# Minibinder interface review: a RelE/StbE family toxin

Target, a type II toxin-antitoxin mRNA interferase from Hyphomicrobiales: MAEPKTSAENNEIKWELAPGFKDSWKKYLKTNSGIKEAMREFDRCKRAVPPIQLPGKMKDHKLDGPLKGYYDCHLDDDVILIYKPIGNGGYKLFRLCEHADLKGPKARILVSHLK

Starting minibinder, 87 residues: MKEKEKDTKKDRKKLKKSLKKAQKKIKEFDLKNDDIEIELLRSEAKYYVDLLIAQNFSVEDRQYFIKKIQRILDKAKKLAEKRKKEQ

Backbone model:
Amino acid sequence: MAEPKTSAENNEIKWELAPGFKDSWKKYLKTNSGIKEAMREFDRCKRAVPPIQLPGKMKDHKLDGPLKGYYDCHLDDDVILIYKPIGNGGYKLFRLCEHADLKGPKARILVSHLK
Amino acid sequence: MKEKEKDTKKDRKKLKKSLKKAQKKIKEFDLKNDDIEIELLRSEAKYYVDLLIAQNFSVEDRQYFIKKIQRILDKAKKLAEKRKKEQ
Repeated sequence: MAEPKTSAENNEIKWELAPGFKDSWKKYLKTNSGIKEAMREFDRCKRAVPPIQLPGKMKDHKLDGPLKGYYDCHLDDDVILIYKPIGNGGYKLFRLCEHADLKGPKARILVSHLK
Repeated sequence: MKEKEKDTKKDRKKLKKSLKKAQKKIKEFDLKNDDIEIELLRSEAKYYVDLLIAQNFSVEDRQYFIKKIQRILDKAKKLAEKRKKEQ
């Protein structure tokens, strides 16, 4: 039984999809077909060795307030990906949402659904 | 010093055939798929295909990546079949 000799295991991403992520993906894919290509760019950048910073137009950054500890990046006009690194090169994808969802009490409602 | 690493014309032809087969399967997912889990598997397979096109690997490492691509695409196919049954 032969083991692979390559040490490329560090570029293997472990994806976790939070409850509700798949439904939000389906919702926004209907109106924003560009999110497919944006998600491919997200995957490409995160999978690179070493990881490449996302393009500036995606405005990747840490969130504050109720969503402290989460990251967001823009997949399309007013379509935001909420995600977290989970260690060992993995990422958890929580939700696609809009800018309005990140404001005030809506942010608290949003975070109550992130698991 | 005369002995070169084995990477014959036959080896390169086998690689191109395997990559062409994988690329065809990836295109099928690109055209028919609205499921994010399938999309992420497709993107992983595409990454390794592009890696093999862009870089020179040993025959052993190529075999490793080709097997990995095959496992990923098989998983995507099974998931796509499962999603069709759930409709």

The target site combined a hydrophobic patch (W15, L17, F21, W25, M39), charged helical residues (K22, K36, R40, D43, R47) and an N-terminal loop. The binder laid helix 2 across the patch, reached target K36 from helix 1 and the following loop, and met the N-terminal loop with helix 3.

All structures and effects came from computation, and none was measured experimentally. Each round made substitutions in the reference, the best binder so far.

## 1. Positions 42, 47 and 60

R42->M, Y47->L and E60->P were strongly disfavored by the calculation. In helix 2, M42 removed a like-charge approach to target R40 but also the packing there, while the smaller L47 still touched target R47. P60 lost target K5 and, lacking a backbone NH, may have strained helix 3. The starting design remained the reference.

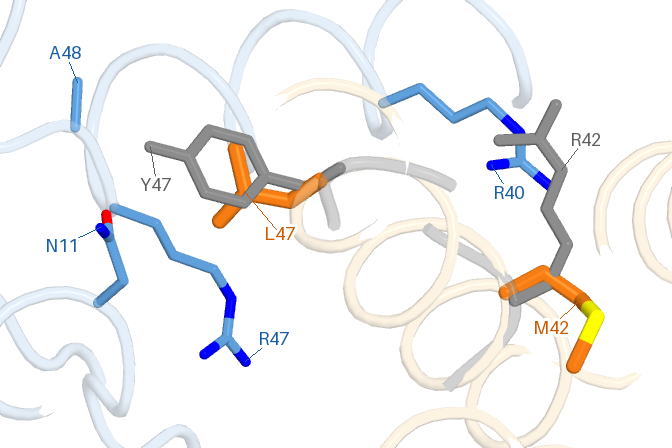
Y47->L and R42->M near target N11, R40, R47 and A48, with old side chains gray, new ones orange and target residues blue. Only one of the repeated predictions is pictured each time, with dashes for its possible hydrogen bonds; the text follows the consensus of the predictions, so the two can differ.

## 2. Positions 37, 39 and 65

E37->Q, E39->A and F65->W gave a much poorer predicted binder. Neutral Q37 reduced the salt bridge with target K22 to a hydrogen bond, and A39 lost target R40. W65 added packing on target A8, N11 and E12, but the binder shifted. Removing both helix 2 charges without a replacement may have outweighed that gain.

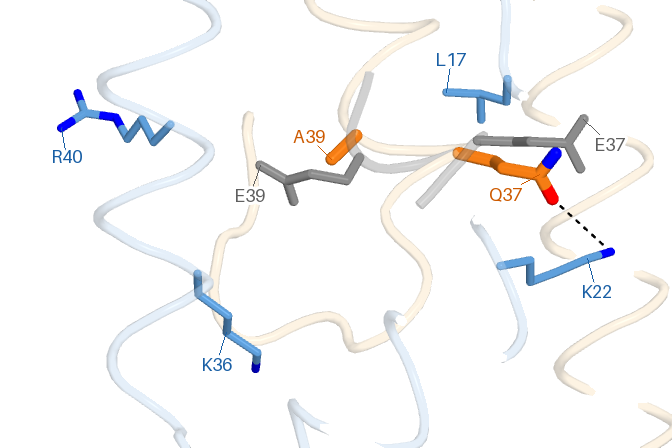
E37->Q and E39->A with target L17, K22, K36 and R40.

## 3. Positions 40, 47 and 65

L40->A, Y47->F and F65->W were predicted to weaken binding sharply. Binder L40 had packed against target W15 and M39, whereas alanine reached only W15, probably underfilling the patch. F47 kept target R47 and added I13, and W65 again lay along the target's N-terminal loop, but the binder moved and its E44 left target R47.

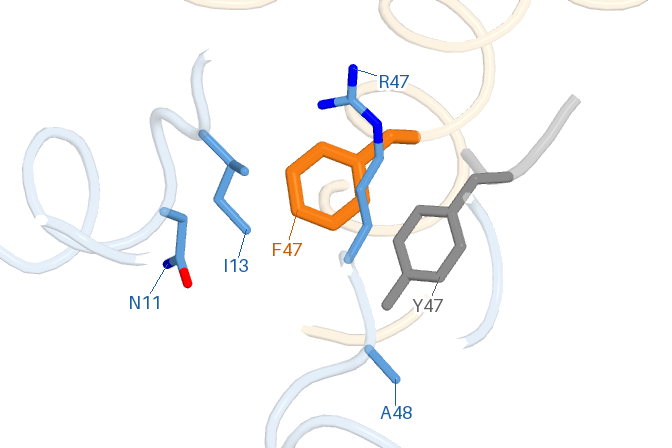
Y47->F with target N11, I13, R47 and A48.

## 4. Positions 40, 60 and 65

The calculation disfavored L40->M, E60->A and F65->A. The longer, flexible M40 kept target W15 but exchanged M39 for Y91. In helix 3, A60 lost target K5 and A65 made no lasting contact. Either the altered hydrophobic fit or the trimmed helix could explain the decline.

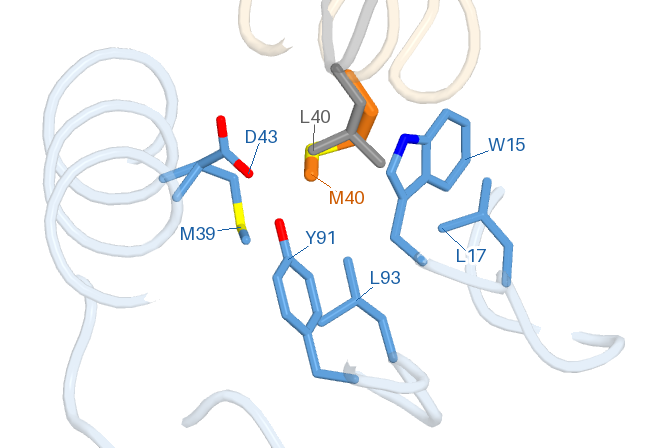
L40->M with target W15, L17, M39, D43, Y91 and L93.

## 5. Positions 30, 33 and 36

D30->L, N33->D and I36->W were predicted to be very harmful. Binder positions 30 and 33 both lost their backbone hydrogen bonds to target K36, and the salt bridge from 30 to target R40 disappeared. W36 kept target F21 and W25 but extended to M39, R40 and D43. Its bulk may have displaced the binder, whose D34 no longer bonded to W25.

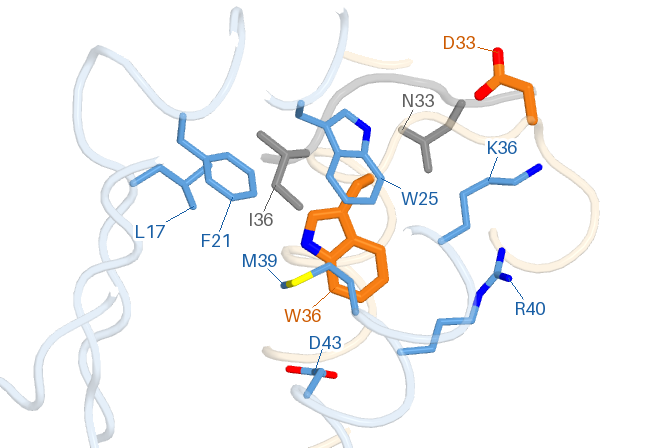
I36->W and N33->D with target F21, W25, K36, M39, R40 and D43.

## 6. Positions 55, 60 and 64

Q55->R, E60->D and Y64->W produced a better predicted binder. Loop residue 55, previously out of contact, now formed a salt bridge with target E9. W64 kept target P4, added N10 and hydrogen-bonded to the backbone of A2, while the shorter D60 let go of target K5.

Binder Y47, Y48 and L51 also engaged target E9 or N10, suggesting that a broader hold on the N-terminal loop helped. All three substitutions entered the reference.

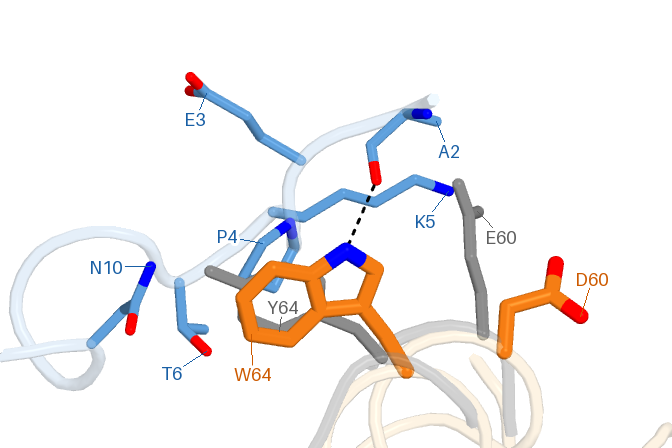
Y64->W and E60->D with target A2, P4, K5 and N10.

## 7. Positions 30, 43 and 65

With D30->M, S43->V and F65->Y, the design was expected to be a far weaker binder. No reliable complex emerged, so the new contacts could not be read. In the reference, D30 had paired with target R40, S43 had sat against target D43, and F65 had touched target P4 and N10. Valine lacks serine's hydroxyl and suits helices poorly, making it one plausible culprit.

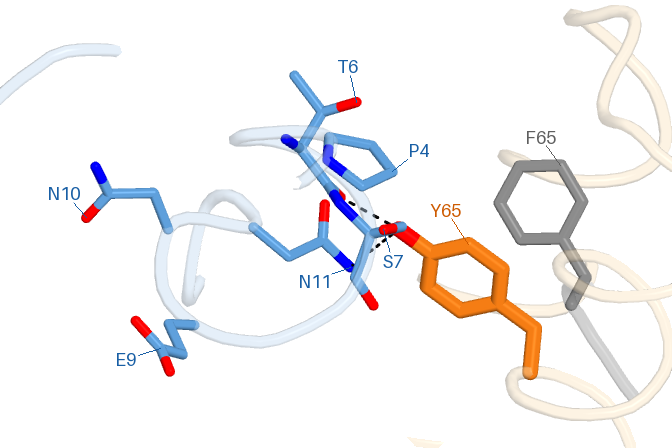
F65->Y with target P4, T6, E9, N10 and N11.

## 8. Positions 30, 37 and 51

D30->R, E37->V and L51->M were heavily disfavored by the calculation. R30 paired with the target's E37 but placed a positive charge beside target R40. Binder V37 still touched target K22, without the salt bridge or the packing on L17, and M51 moved from target E9 to N11. The binder shifted, perhaps because its charges now matched this basic surface less well.

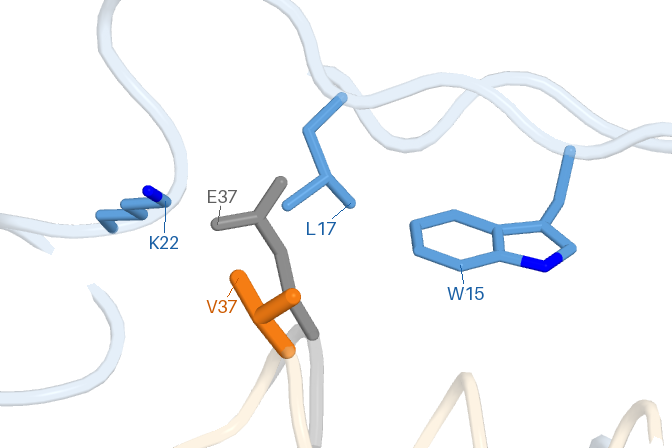
E37->V with target W15, L17 and K22.

## 9. Positions 30, 42 and 65

D30->M, R42->A and F65->Y were predicted to strengthen binding. M30 replaced the salt bridge to target R40 with packing and made a backbone hydrogen bond to target K36, which also paired with binder D34. A42 removed a positive charge near target R40, plausibly easing repulsion, and Y65 rested on target A8.

This became the reference. Because M30 and Y65 had also appeared in round 7, the contrast pointed to a cost from V43, a benefit from A42, or both.

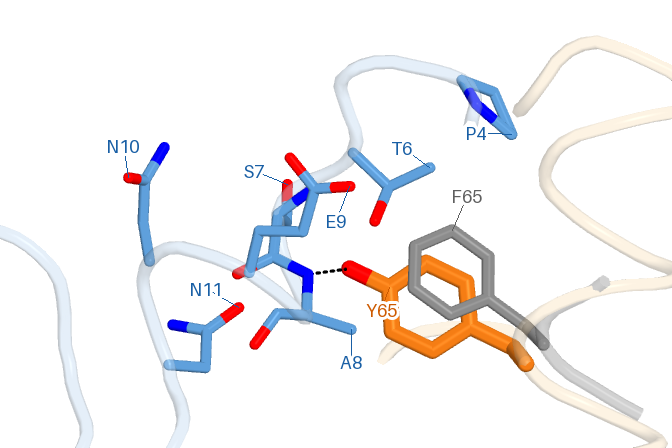
F65->Y with target P4, A8, N10 and N11.

## 10. Positions 33, 35 and 40

A much poorer predicted binder resulted from N33->D, D35->T and L40->A, and it could not be placed reliably on the target. In the reference, loop residue N33 had made a backbone hydrogen bond to target K36, while D35 only grazed target W25. Shortening binder L40 probably removed packing on target W15 and M39, though the loop substitutions may have contributed.

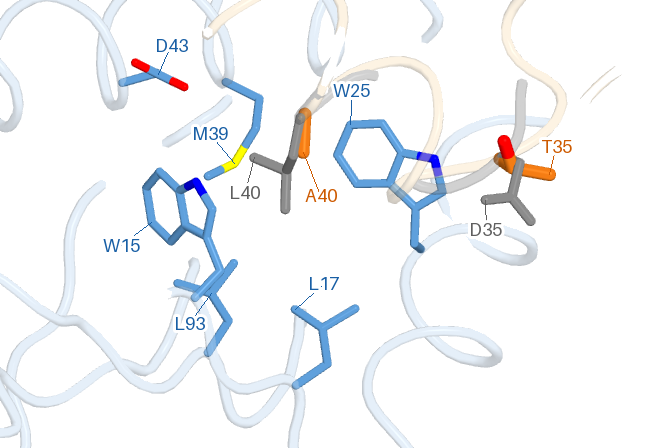
L40->A and D35->T, overlaid on the reference pose, with target W15, W25, M39 and L93.

## 11. Positions 30, 43 and 64

M30->Y, S43->Y and W64->M were expected to make a much weaker binder. Y30 lost target K36 and R40, and M64 lost target A8. In helix 2, Y43 gave up serine's hydrogen bond to target D43, reaching instead to the backbone of K36 and packing on M39, R40 and D43. The ring may have crowded the interface, since binder D34 lost its bond to target W25.

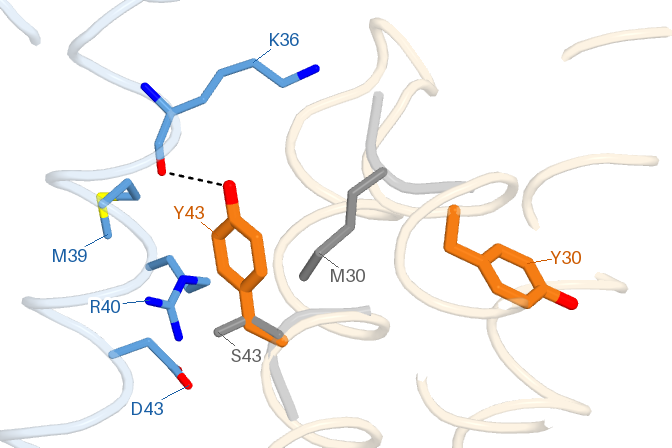
S43->Y and M30->Y with target K36, M39, R40 and D43.

## 12. Positions 31, 33 and 36

The calculation strongly disfavored L31->Y, N33->K and I36->P. Y31 gained packing on target R40, but K33 lost the backbone bond to target K36, and P36 kept target F21 and W25 without K22. The binder shifted and its D34 left target W25 and L29, suggesting that the turn into helix 2 had been disturbed.

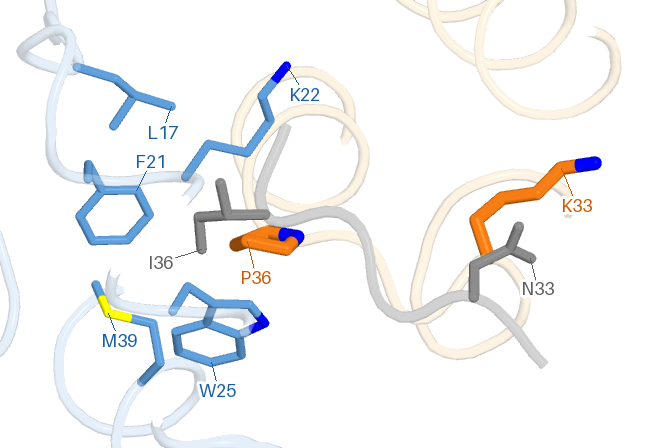
I36->P and N33->K with target L17, F21, K22, W25 and M39.

## 13. Positions 31, 39 and 40

L31->V, E39->K and L40->Q were predicted to be severely harmful, and no dependable binding pose was found. Binder L31 had been peripheral. However, lysine at 39 reversed a charge facing target K36 and R40, and glutamine at 40 put a polar amide where leucine had met target W15 and M39. Either mismatch might have sufficed.

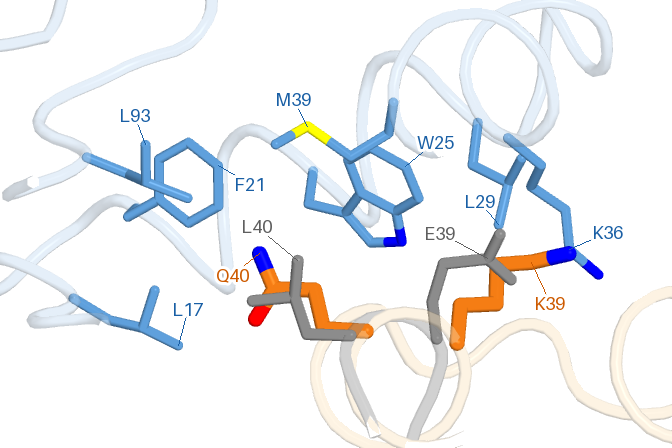
L40->Q and E39->K, overlaid on the reference pose, with target F21, W25, K36 and M39.

## 14. Positions 35, 37 and 65

D35->S, E37->K and Y65->L made a far poorer predicted binder. K37 kept target L17 but lost the packing and salt bridge with target K22, making the charge reversal the likeliest cause. S35 made no lasting contact, and L65 still touched target A8. Nearby, binder D34 lost target L29 and its salt bridge to K36.

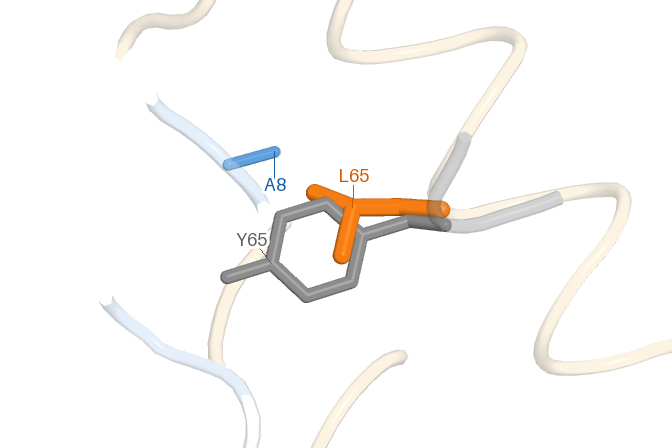
Y65->L with target A8, the old binder overlaid on the new pose.

## 15. Positions 40, 43 and 48

L40->F, S43->E and Y48->H were predicted to weaken binding greatly. F40 kept target W15 and M39 and added L93, and H48 hydrogen-bonded to target N10. Binder E43, however, replaced a hydrogen bond to target D43 with a like-charge encounter. That repulsion may have outweighed the gains, so phenylalanine's own effect remained unresolved.

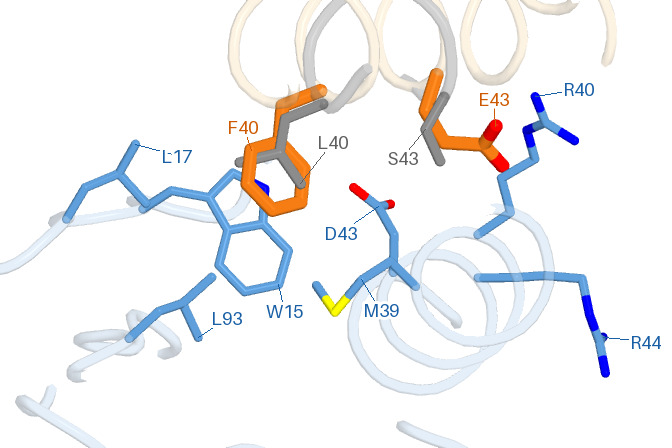
L40->F and S43->E with target W15, M39, R40, D43 and L93.

## 16. Positions 31, 39 and 46

L31->K, E39->V and K46->A were favored by the calculation. K31 added a backbone hydrogen bond to target K36. V39 kept the packing on K36 but gave up the salt bridge to target R40, which instead paired with binder D50 and packed against binder A46 and S43. Removing the long, positive K46 may have let the arginine settle there. All three substitutions were kept.

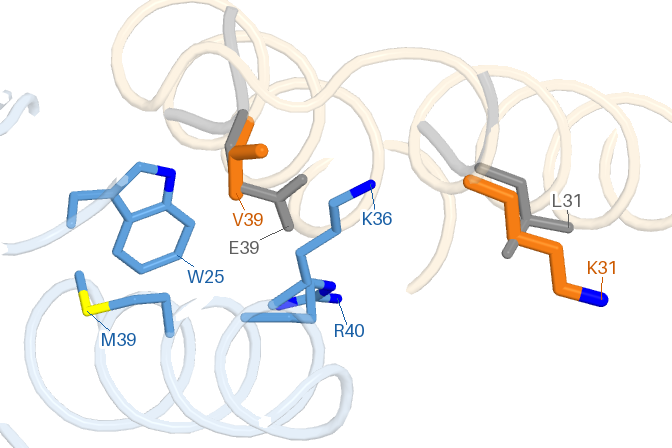
E39->V and L31->K with target W25, K36, M39 and R40.

## The final design

The best design combined rounds 6, 9 and 16 and was a far better predicted binder than the start, with a confidently modelled interface.

Final sequence: MKEKEKDTKKDRKKLKKSLKKAQKKIKEFMKKNDDIEIVLLASEAAYYVDLLIARNFSVDDRQWYIKKIQRILDKAKKLAEKRKKEQ

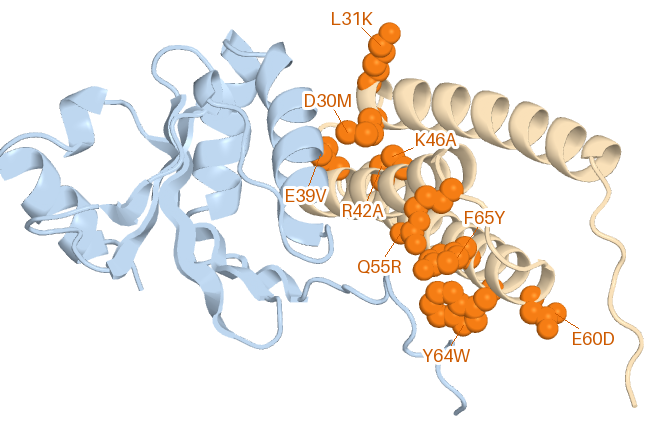
The final complex, with the target pale blue, the binder pale orange and side chains that differ from the start as orange spheres.

## What the predictions favor

Substitutions always came in groups, so preferences at single positions remained inferences. The predictions favored medium-sized aliphatic residues on the hydrophobic patch: binder I36 against target F21 and W25, and binder L40 against target W15. Every design that replaced either was disfavored, as was every design that replaced the small binder S43 facing target D43.

At the end of helix 1, the favored arrangement had binder M30, K31 and N33 making backbone hydrogen bonds to target K36, with binder D34 engaging both K36 and W25. Acidic residues suited the other basic side chains: binder E37 for target K22, E44 for R47 and D50 for R40. The partner of target R40 could change, and the best design had alanine in place of the nearby positive residues at binder 42 and 46.

Binder Y47 packed on target R44, R47 and A48. Along the target's N-terminal loop, the predictions favored positive binder R55 and K68 opposite E9 and E12, with aromatic W64 on P4.

The features to avoid were bulk or proline at binder 36, a very small or polar residue at 40, a bulky or acidic one at 43, lysine at 37 or 39, and changes at N33.